Edits to an antibody Fv against a Phyllobacteriaceae TonB C-terminal domain-containing protein

Target, the TonB C-terminal domain-containing protein: MKRLLLGLAFLTAAMLPAHAAETDAEFAQRLHQHLMTVRADERVIAVARDASPSNVTVEFRLDPEGKVGKPKIVHSILSQDAQKAILAALGDLPPILLNGYVAEATYQLPLRLEYTEPVPPAAPAQ

Starting Fv, numbered sequentially along each chain: VH: QVQLVQSGAEMKKPGASVKVSCKASGYTFAYYWMHWVRQAPGQGLEWMGWIFPVNGVTNYAQKFQDWVTMTRDTSINTAYMELRLRSDDTAVYYCARGGGISTFKVLKDWGQGTLVTVSS VL: DIQMTQSPSFLSASVGDRVTITCRASQGISNNLAWYQQKPGKAPKLLIYAASNLQRGVPSRFGGSGSGTEFTLTISSLQPEDFATYYCQQGKNEPITFGPGTKVEIK

Backbone model:
Amino acid sequence: MKRLLLGLAFLTAAMLPAHAAETDAEFAQRLHQHLMTVRADERVIAVARDASPSNVTVEFRLDPEGKVGKPKIVHSILSQDAQKAILAALGDLPPILLNGYVAEATYQLPLRLEYTEPVPPAAPAQ
Amino acid sequence: QVQLVQSGAEMKKPGASVKVSCKASGYTFAYYWMHWVRQAPGQGLEWMGWIFPVNGVTNYAQKFQDWVTMTRDTSINTAYMELRLRSDDTAVYYCARGGGISTFKVLKDWGQGTLVTVSS
Amino acid sequence: DIQMTQSPSFLSASVGDRVTITCRASQGISNNLAWYQQKPGKAPKLLIYAASNLQRGVPSRFGGSGSGTEFTLTISSLQPEDFATYYCQQGKNEPITFGPGTKVEIK
């Protein structure tokens, strides 16, 4: 009991953030960016062009190789057909490098899949 | 050392709106969920919703849908909660930072609270 | 929505006493439970997450246990600074919901 309370079984606390253990925020950023690559998928482009807003909150798992599995949408106002298209694209993503991060059973990420027309270079609108 | 510093107390009438700010420091603002929780005088805690700052996606408790708007400005690490006020909305309003991606519903760090008083 | 209840609503205890607070969820939440301490005029402070994990910086006299629908917070030796209200919170489903609180007074 005391050993588990001290976290001694988890030398990971002593494995030194200074030696590049990825932080939760850094992993969240990489994972978010990885999932957002579905914006290039034609199925997602079609959804985003036809519906605004194209926001979804996705629940999914990462397998030990970093492959997205069993994605489902837990919050969205999109039609079921639009949601199915997004889920198919998410399921086709290549694995993410876990970089020492242990796969969790289940993750949630809110995604904003707005379509951006390929337009002439303009100052970023904020 | 995470800090969440909220704007000052407000006194409003029913039908007005209030916009409470929450300025964050000491962490990477964009990739931690920001929650808003309120507490009426002498009462318990009531979750209002969250915002994911990198893209501004929100999820509101159904009670506050149509009444609350949560926004953020990542250039100044600040979250905002705007509420269209009714006479029973007197409360202290807190911002609270979620944990990391797998613990985002755990409210790790809290602002000092903003008292909003609604009097007719 | 998942309703959370707490017992007792109020307790009075002496310094050094062992204190136990119970939290119940209206449906199974696995270990998705957090405990918060709130002192008068202050924001809540996270004590325990995932039912039993002590938040960094929280004194070891605080402990949590339980799973499913029943959970406990234990203070093994009550100190004067533990005068506060304690809330449980489920994070299984949205909306996130809190228990009604347990007020602890030091005799």

All structures and binding effects described here were predicted by computation, and none is an experimental finding.

Variant 1. As a result of two heavy-chain edits, V to I at position 57 and F to N at position 104, a great deal of predicted affinity was gained. In CDR-H2, V57 had rested on target P110 and R112, and the longer I57 also reached target N55 and L111. In CDR-H3, N104 only grazed target Q108, where F104 had packed, and heavy-chain W33 picked up that contact. Fuller coverage of the target's strands may have helped, but the edits were not tested separately. This variant became the incumbent.

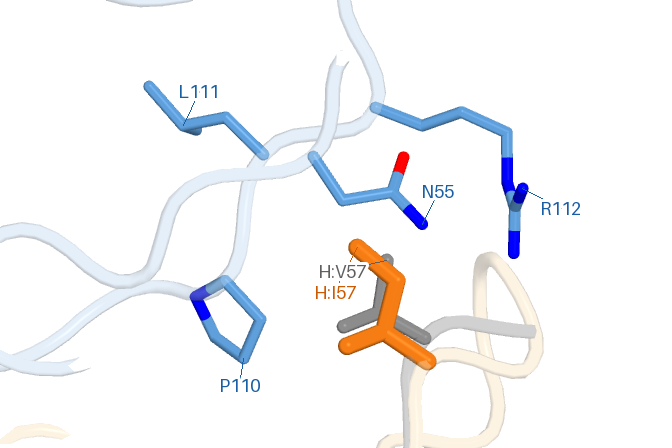
Heavy-chain V to I at position 57 beside target N55, P110, L111 and R112, with the old side chain gray, the new one orange and target residues blue. These views use one predicted model apiece and draw its polar contacts as dashes; the text follows the consensus of the predictions, so the two can differ.

Variant 2. The edit was S to L at heavy-chain position 102, and the predicted outcome was a clear loss of affinity. Both side chains lay against target Y107 from CDR-H3, so the added bulk found no new partner in this setting. The contacts did not explain the loss, and S102 stayed.

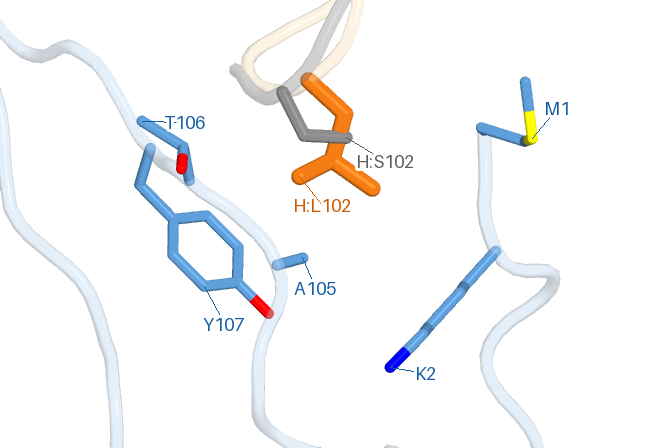
Heavy-chain S to L at position 102, with target A105, T106 and Y107.

Variant 3. When K to T at heavy-chain position 105 was applied, predicted binding went down sharply. K105 in CDR-H3 had only brushed target Q108, yet the variant could not be placed reliably on the target. So light a contact hardly accounts for that, and the lysine may instead have supported the loop's shape or charge balance. It was kept.

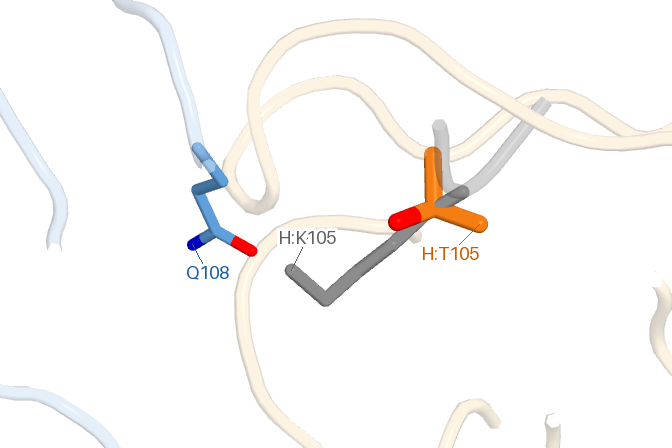
Heavy-chain K to T at position 105, overlaid on the earlier design's pose near target Q108.

Variant 4. For predicted binding, Y to R at heavy-chain position 32 was clearly detrimental. Y32 in CDR-H1 had lightly touched D24 and A25 on the target's helix, whereas R32 grazed only D24. An arginine near an aspartate might have formed a salt bridge, but none appeared, so the aromatic ring seems to have been given up for nothing. The incumbent stood.

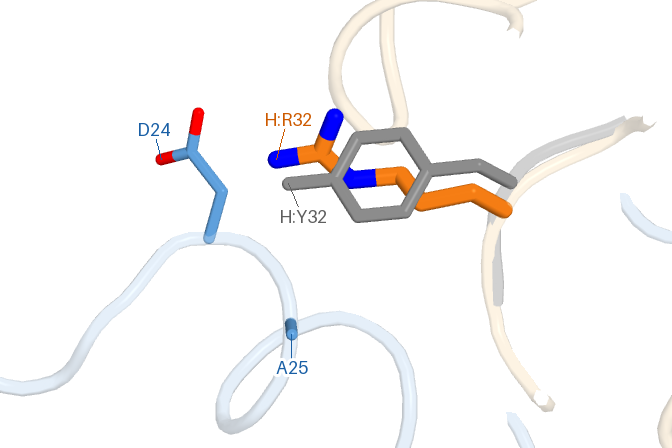
Heavy-chain Y to R at position 32, with target D24 and A25.

Variant 5. Once F to V at position 52, I to M at position 101 and K to H at position 105 were introduced into the heavy chain, the Fv was predicted to bind far more weakly. F52 had covered target P110, I101 had sat against target A28, Y107 and L109, and K105 had skimmed target Q108. No dependable binding mode remained. Disturbed hydrophobic packing and the loss of the lysine were both plausible causes, and all three edits were dropped.

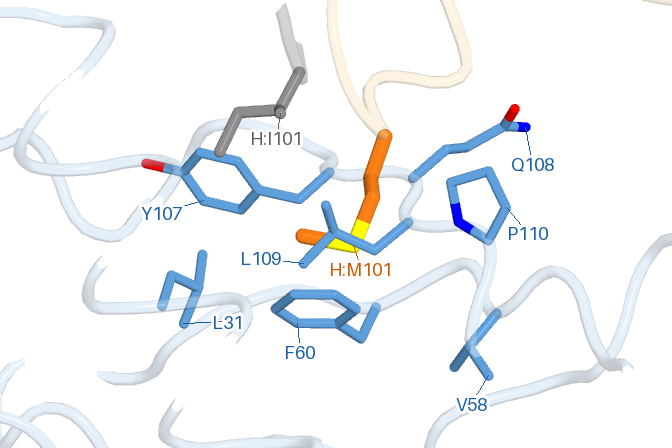
Heavy-chain I to M at position 101, overlaid on the earlier pose among target L31, Y107, Q108, L109 and P110.

Variant 6. Y to R at heavy-chain position 31, within CDR-H1, strongly disfavored modelled binding. Y31 had lain along the target's helix at A28, Q29 and H32, and with arginine the position of the Fv became uncertain. A flat aromatic ring probably suited that surface better than a flexible, charged side chain. Y31 was retained.

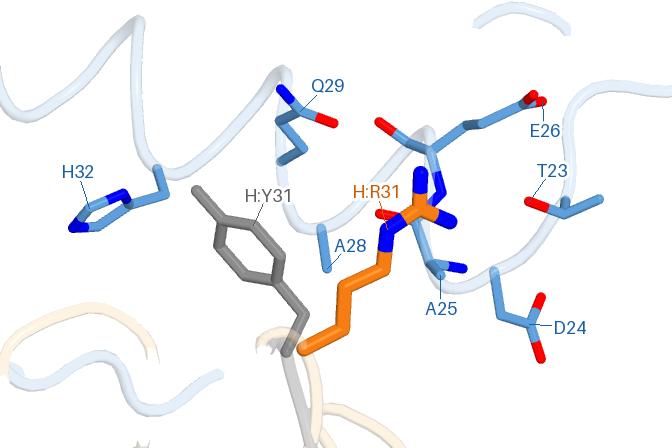
Heavy-chain Y to R at position 31, overlaid on the earlier pose near target A25, A28, Q29 and H32.

Variant 7. As a result of heavy-chain Y to D at position 31, V to T at position 54 and I to V at position 101, much predicted affinity was lost. The edits removed the ring from the target's helix, put a hydroxyl where V54 had grazed target H32, and shortened the side chain facing target A28, Y107 and L109. No trustworthy complex emerged. The result fitted a need for Y31 without isolating it, and nothing was carried forward.

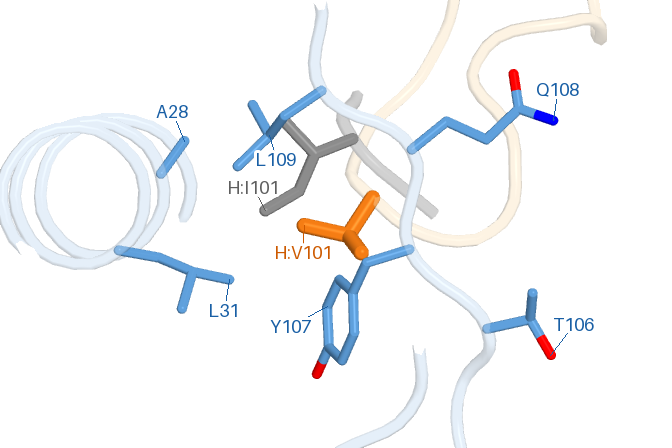
Heavy-chain I to V at position 101, overlaid on the earlier pose near target A28, L31, Y107 and L109.

Variant 8. For heavy-chain N to D at position 55, I to V at position 57 and N to F at position 104, the predicted outcome was a large loss of affinity. Two of these edits undid variant 1, giving up the wider reach of I57 and restoring the ring beside target Q108. Heavy-chain N55 had hydrogen-bonded to the backbone of target P110, and through its own backbone to target R112. Aspartate lacks the amide donor of asparagine, which may explain why no reliable pose was found, although the reversions alone could account for a large drop. The incumbent was unchanged.

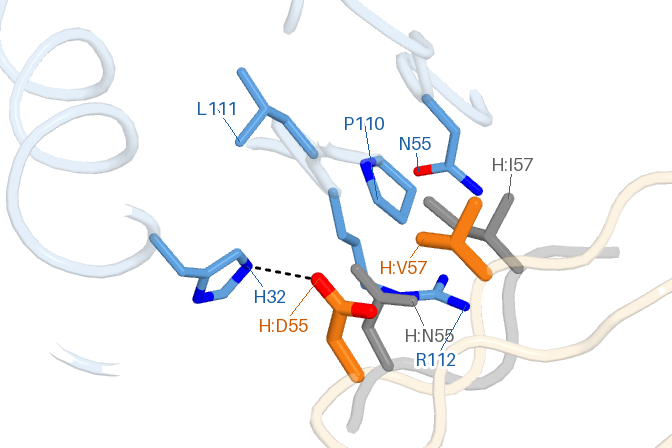
Heavy-chain I to V at position 57 and N to D at position 55, with target N55, P110, L111 and R112.

Variant 9. With E to K applied at light-chain position 94, computed binding fell steeply. E94 in CDR-L3 had packed against target H75 and hydrogen-bonded to it, and the lysine variant had no well-defined placement. A carboxylate can accept a hydrogen bond from histidine, while lysine can only donate and would repel a protonated ring. That mismatch was a likely cause, and E94 stayed.

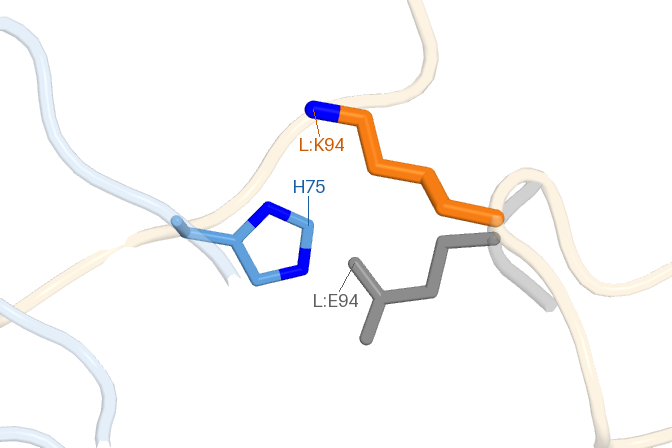
Light-chain E to K at position 94, overlaid on the earlier pose beside target H75.

Variant 10. For predicted binding, I to M at heavy-chain position 57 was neutral. Methionine met the same target residues as isoleucine: N55, P110, L111 and R112. The site appeared to need nonpolar reach more than a particular branching pattern. The incumbent kept I57.

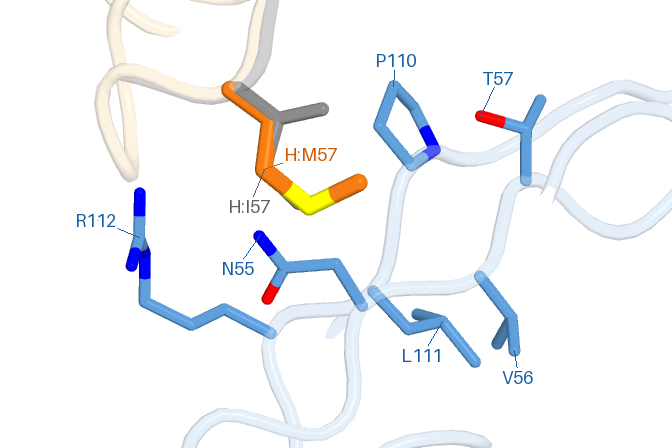
Heavy-chain I to M at position 57, with target N55, P110, L111 and R112.

Variant 11. Once S to V at heavy-chain position 102 was introduced, the Fv was predicted to be neither a tighter nor a weaker binder. Valine preserved the contact with target Y107 and added one with A105 in the neighboring target loop. That extra packing apparently counted for little, and the edit was not adopted.

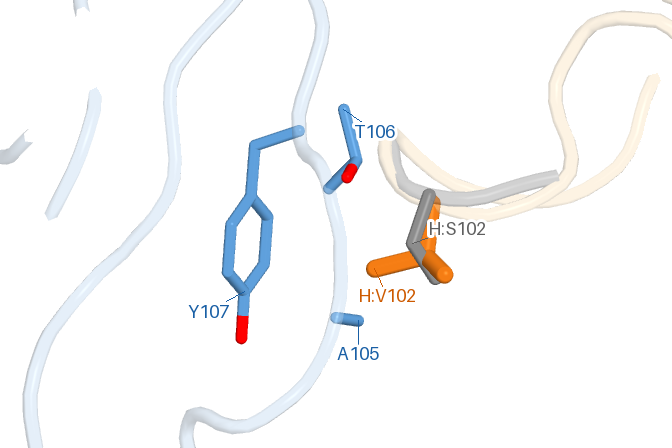
Heavy-chain S to V at position 102, with target A105, T106 and Y107.

Variant 12. W to F at heavy-chain position 33, within CDR-H1, clearly favored modelled binding. W33 had packed on target Q108 and P110. F33 kept only P110, while light-chain E94 gained a hydrogen bond to target Q108. The smaller ring may have preserved the aromatic contact with proline while leaving the glutamine room for a polar partner. This variant became the incumbent.

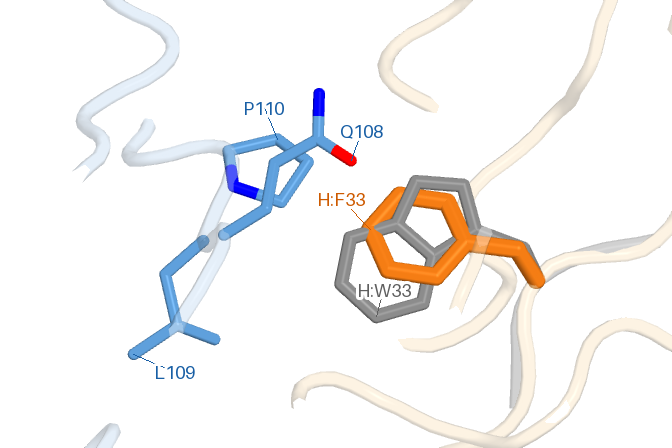
Heavy-chain W to F at position 33, with target Q108, L109 and P110.

Variant 13. As a result of heavy-chain G to A at position 98, S to L at position 102 and K to D at position 108, predicted affinity was clearly gained. S102 had touched target E104 and Y107. L102 instead packed against target A28, Y107 and L109, and formed a backbone-to-backbone hydrogen bond with target Q108. Heavy-chain I101 left target Y107 and reached D24, while heavy-chain Y31 lost its packing and hydrogen bond with target H32. Heavy-chain positions 98 and 108 made no stable target contact before or after. Since the same leucine had been unfavorable in variant 2, these two edits, or the F33 now present, may have let CDR-H3 settle differently. The three edits entered the incumbent together.

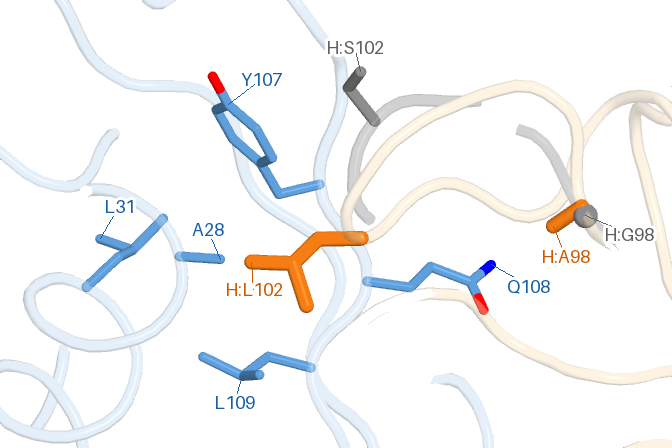
Heavy-chain S to L at position 102 and G to A at position 98, with the old binder overlaid on the new pose near target A28, L31, Y107, Q108 and L109.

Variant 14. The heavy-chain edits were L to W at position 102, K to H at position 105 and V to I at position 106, and the predicted outcome was a large loss of affinity. Only L102 had been in steady contact, at target A28, Y107, Q108 and L109, and the variant could not be positioned with confidence. Tryptophan may have been too bulky there, but replacing K105 had also been costly in variant 3. None of the edits was kept.

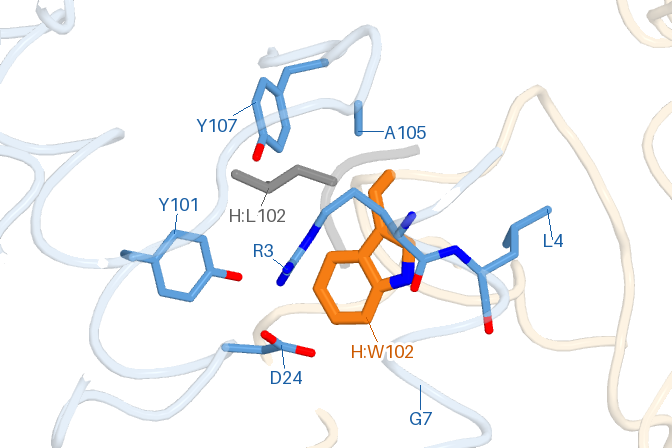
Heavy-chain L to W at position 102, overlaid on the earlier pose near target D24, Y101, A105 and Y107.

Variant 15. When N to E at heavy-chain position 59 was applied, predicted binding stayed flat. Both side chains packed against target H75 from CDR-H2 and hydrogen-bonded to it, and heavy-chain Y31 regained contact with target H32. An amide and a carboxylate seemed equally suitable partners for H75, so the added charge offered no evident advantage. N59 remained.

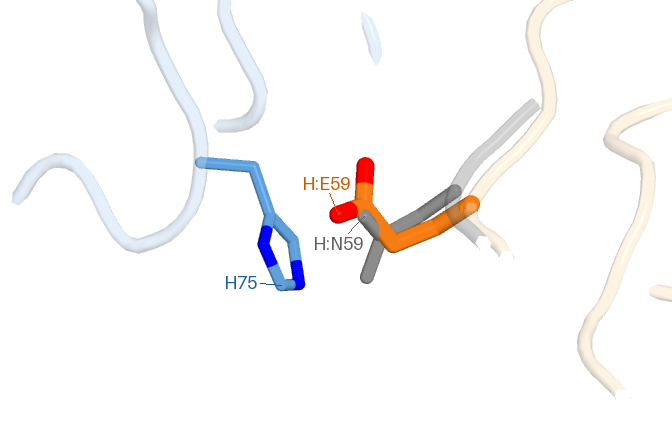
Heavy-chain N to E at position 59, beside target H75.

Variant 16. For predicted binding, heavy-chain F to L at position 33 together with G to R at position 99 was highly detrimental. In the incumbent, F33 lay against target Q108 and P110, while G99 had no lasting contact. The variant yielded no reliable complex. Losing the ring beside the proline, or forcing a long charged side chain into the base of CDR-H3, could each have been responsible. Both edits were discarded.

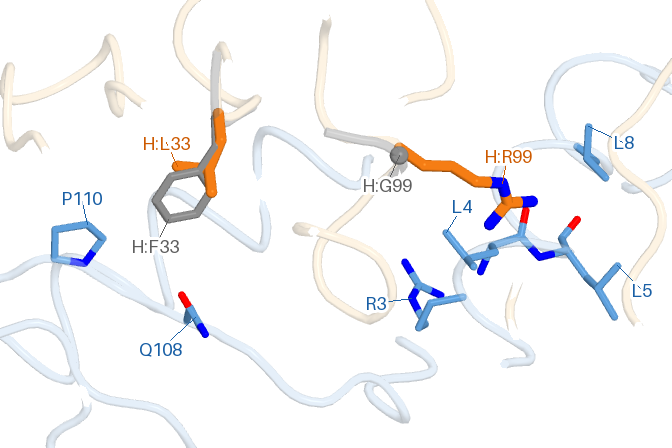
Heavy-chain F to L at position 33 and G to R at position 99, overlaid on the earlier pose with target R3, L4, Q108 and P110.

Variant 17. Once L to Y at heavy-chain position 102 was introduced, the Fv became a much weaker binder in the prediction. L102 had fitted among target A28, Y107 and L109 while bonding to the backbone of target Q108, and with tyrosine no secure pose was found. In this arrangement of the loop, the space probably could not accept a large, rigid ring, a reading consistent with variant 14. L102 was kept.

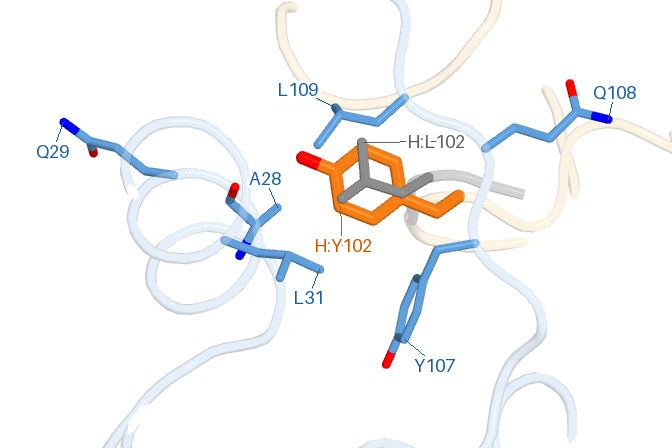
Heavy-chain L to Y at position 102, overlaid on the earlier pose near target A28, L31, Y107, Q108 and L109.

The best design overall was variant 13, which was predicted to bind far better than the start and had a confidently modelled interface. Its edits, all in the heavy chain, were W to F at position 33, V to I at position 57, G to A at position 98, S to L at position 102, F to N at position 104 and K to D at position 108.

Final sequence: VH: QVQLVQSGAEMKKPGASVKVSCKASGYTFAYYFMHWVRQAPGQGLEWMGWIFPVNGITNYAQKFQDWVTMTRDTSINTAYMELRLRSDDTAVYYCARAGGILTNKVLDDWGQGTLVTVSS VL: DIQMTQSPSFLSASVGDRVTITCRASQGISNNLAWYQQKPGKAPKLLIYAASNLQRGVPSRFGGSGSGTEFTLTISSLQPEDFATYYCQQGKNEPITFGPGTKVEIK

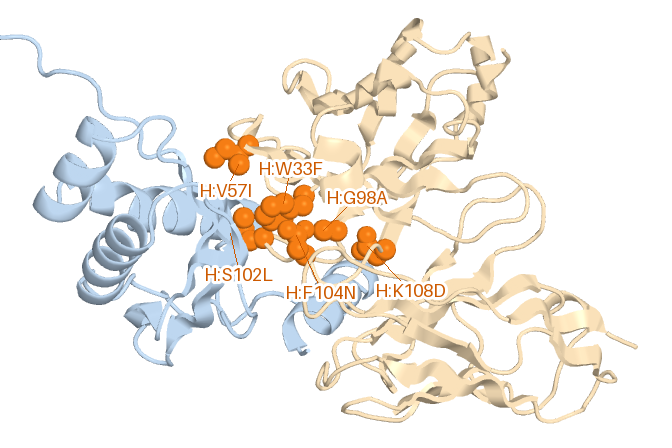
The whole final complex, with the target pale blue, the binder pale orange and the side chains that differ from the start as orange spheres.

The predictions favored a binder that covered the target's strand from Y107 to R112 together with the helix from D24 to H32. Around target P110 they favored aromatic rings, supplied by heavy-chain F33, W50 and F52, with F preferred to W at position 33 and a long nonpolar side chain, I or M, at position 57. Against the helix, heavy-chain Y31 and I101 carried much of the packing. Leucine at heavy-chain position 102 bridged helix and strand, but was favored only alongside A98, D108 and F33 in the same chain.

The favored polar contacts were heavy-chain N55 with the backbone of target P110 and with R112, heavy-chain N104 and the L102 backbone with target Q108, and hydrogen-bonding partners for target H75 at light-chain E94 and heavy-chain position 59, either N or E. The predictions argued against arginine at heavy-chain positions 31 and 32, lysine at light-chain position 94, and large aromatic rings at heavy-chain position 102. They also favored leaving heavy-chain K105 in place, although it made almost no contact with the target.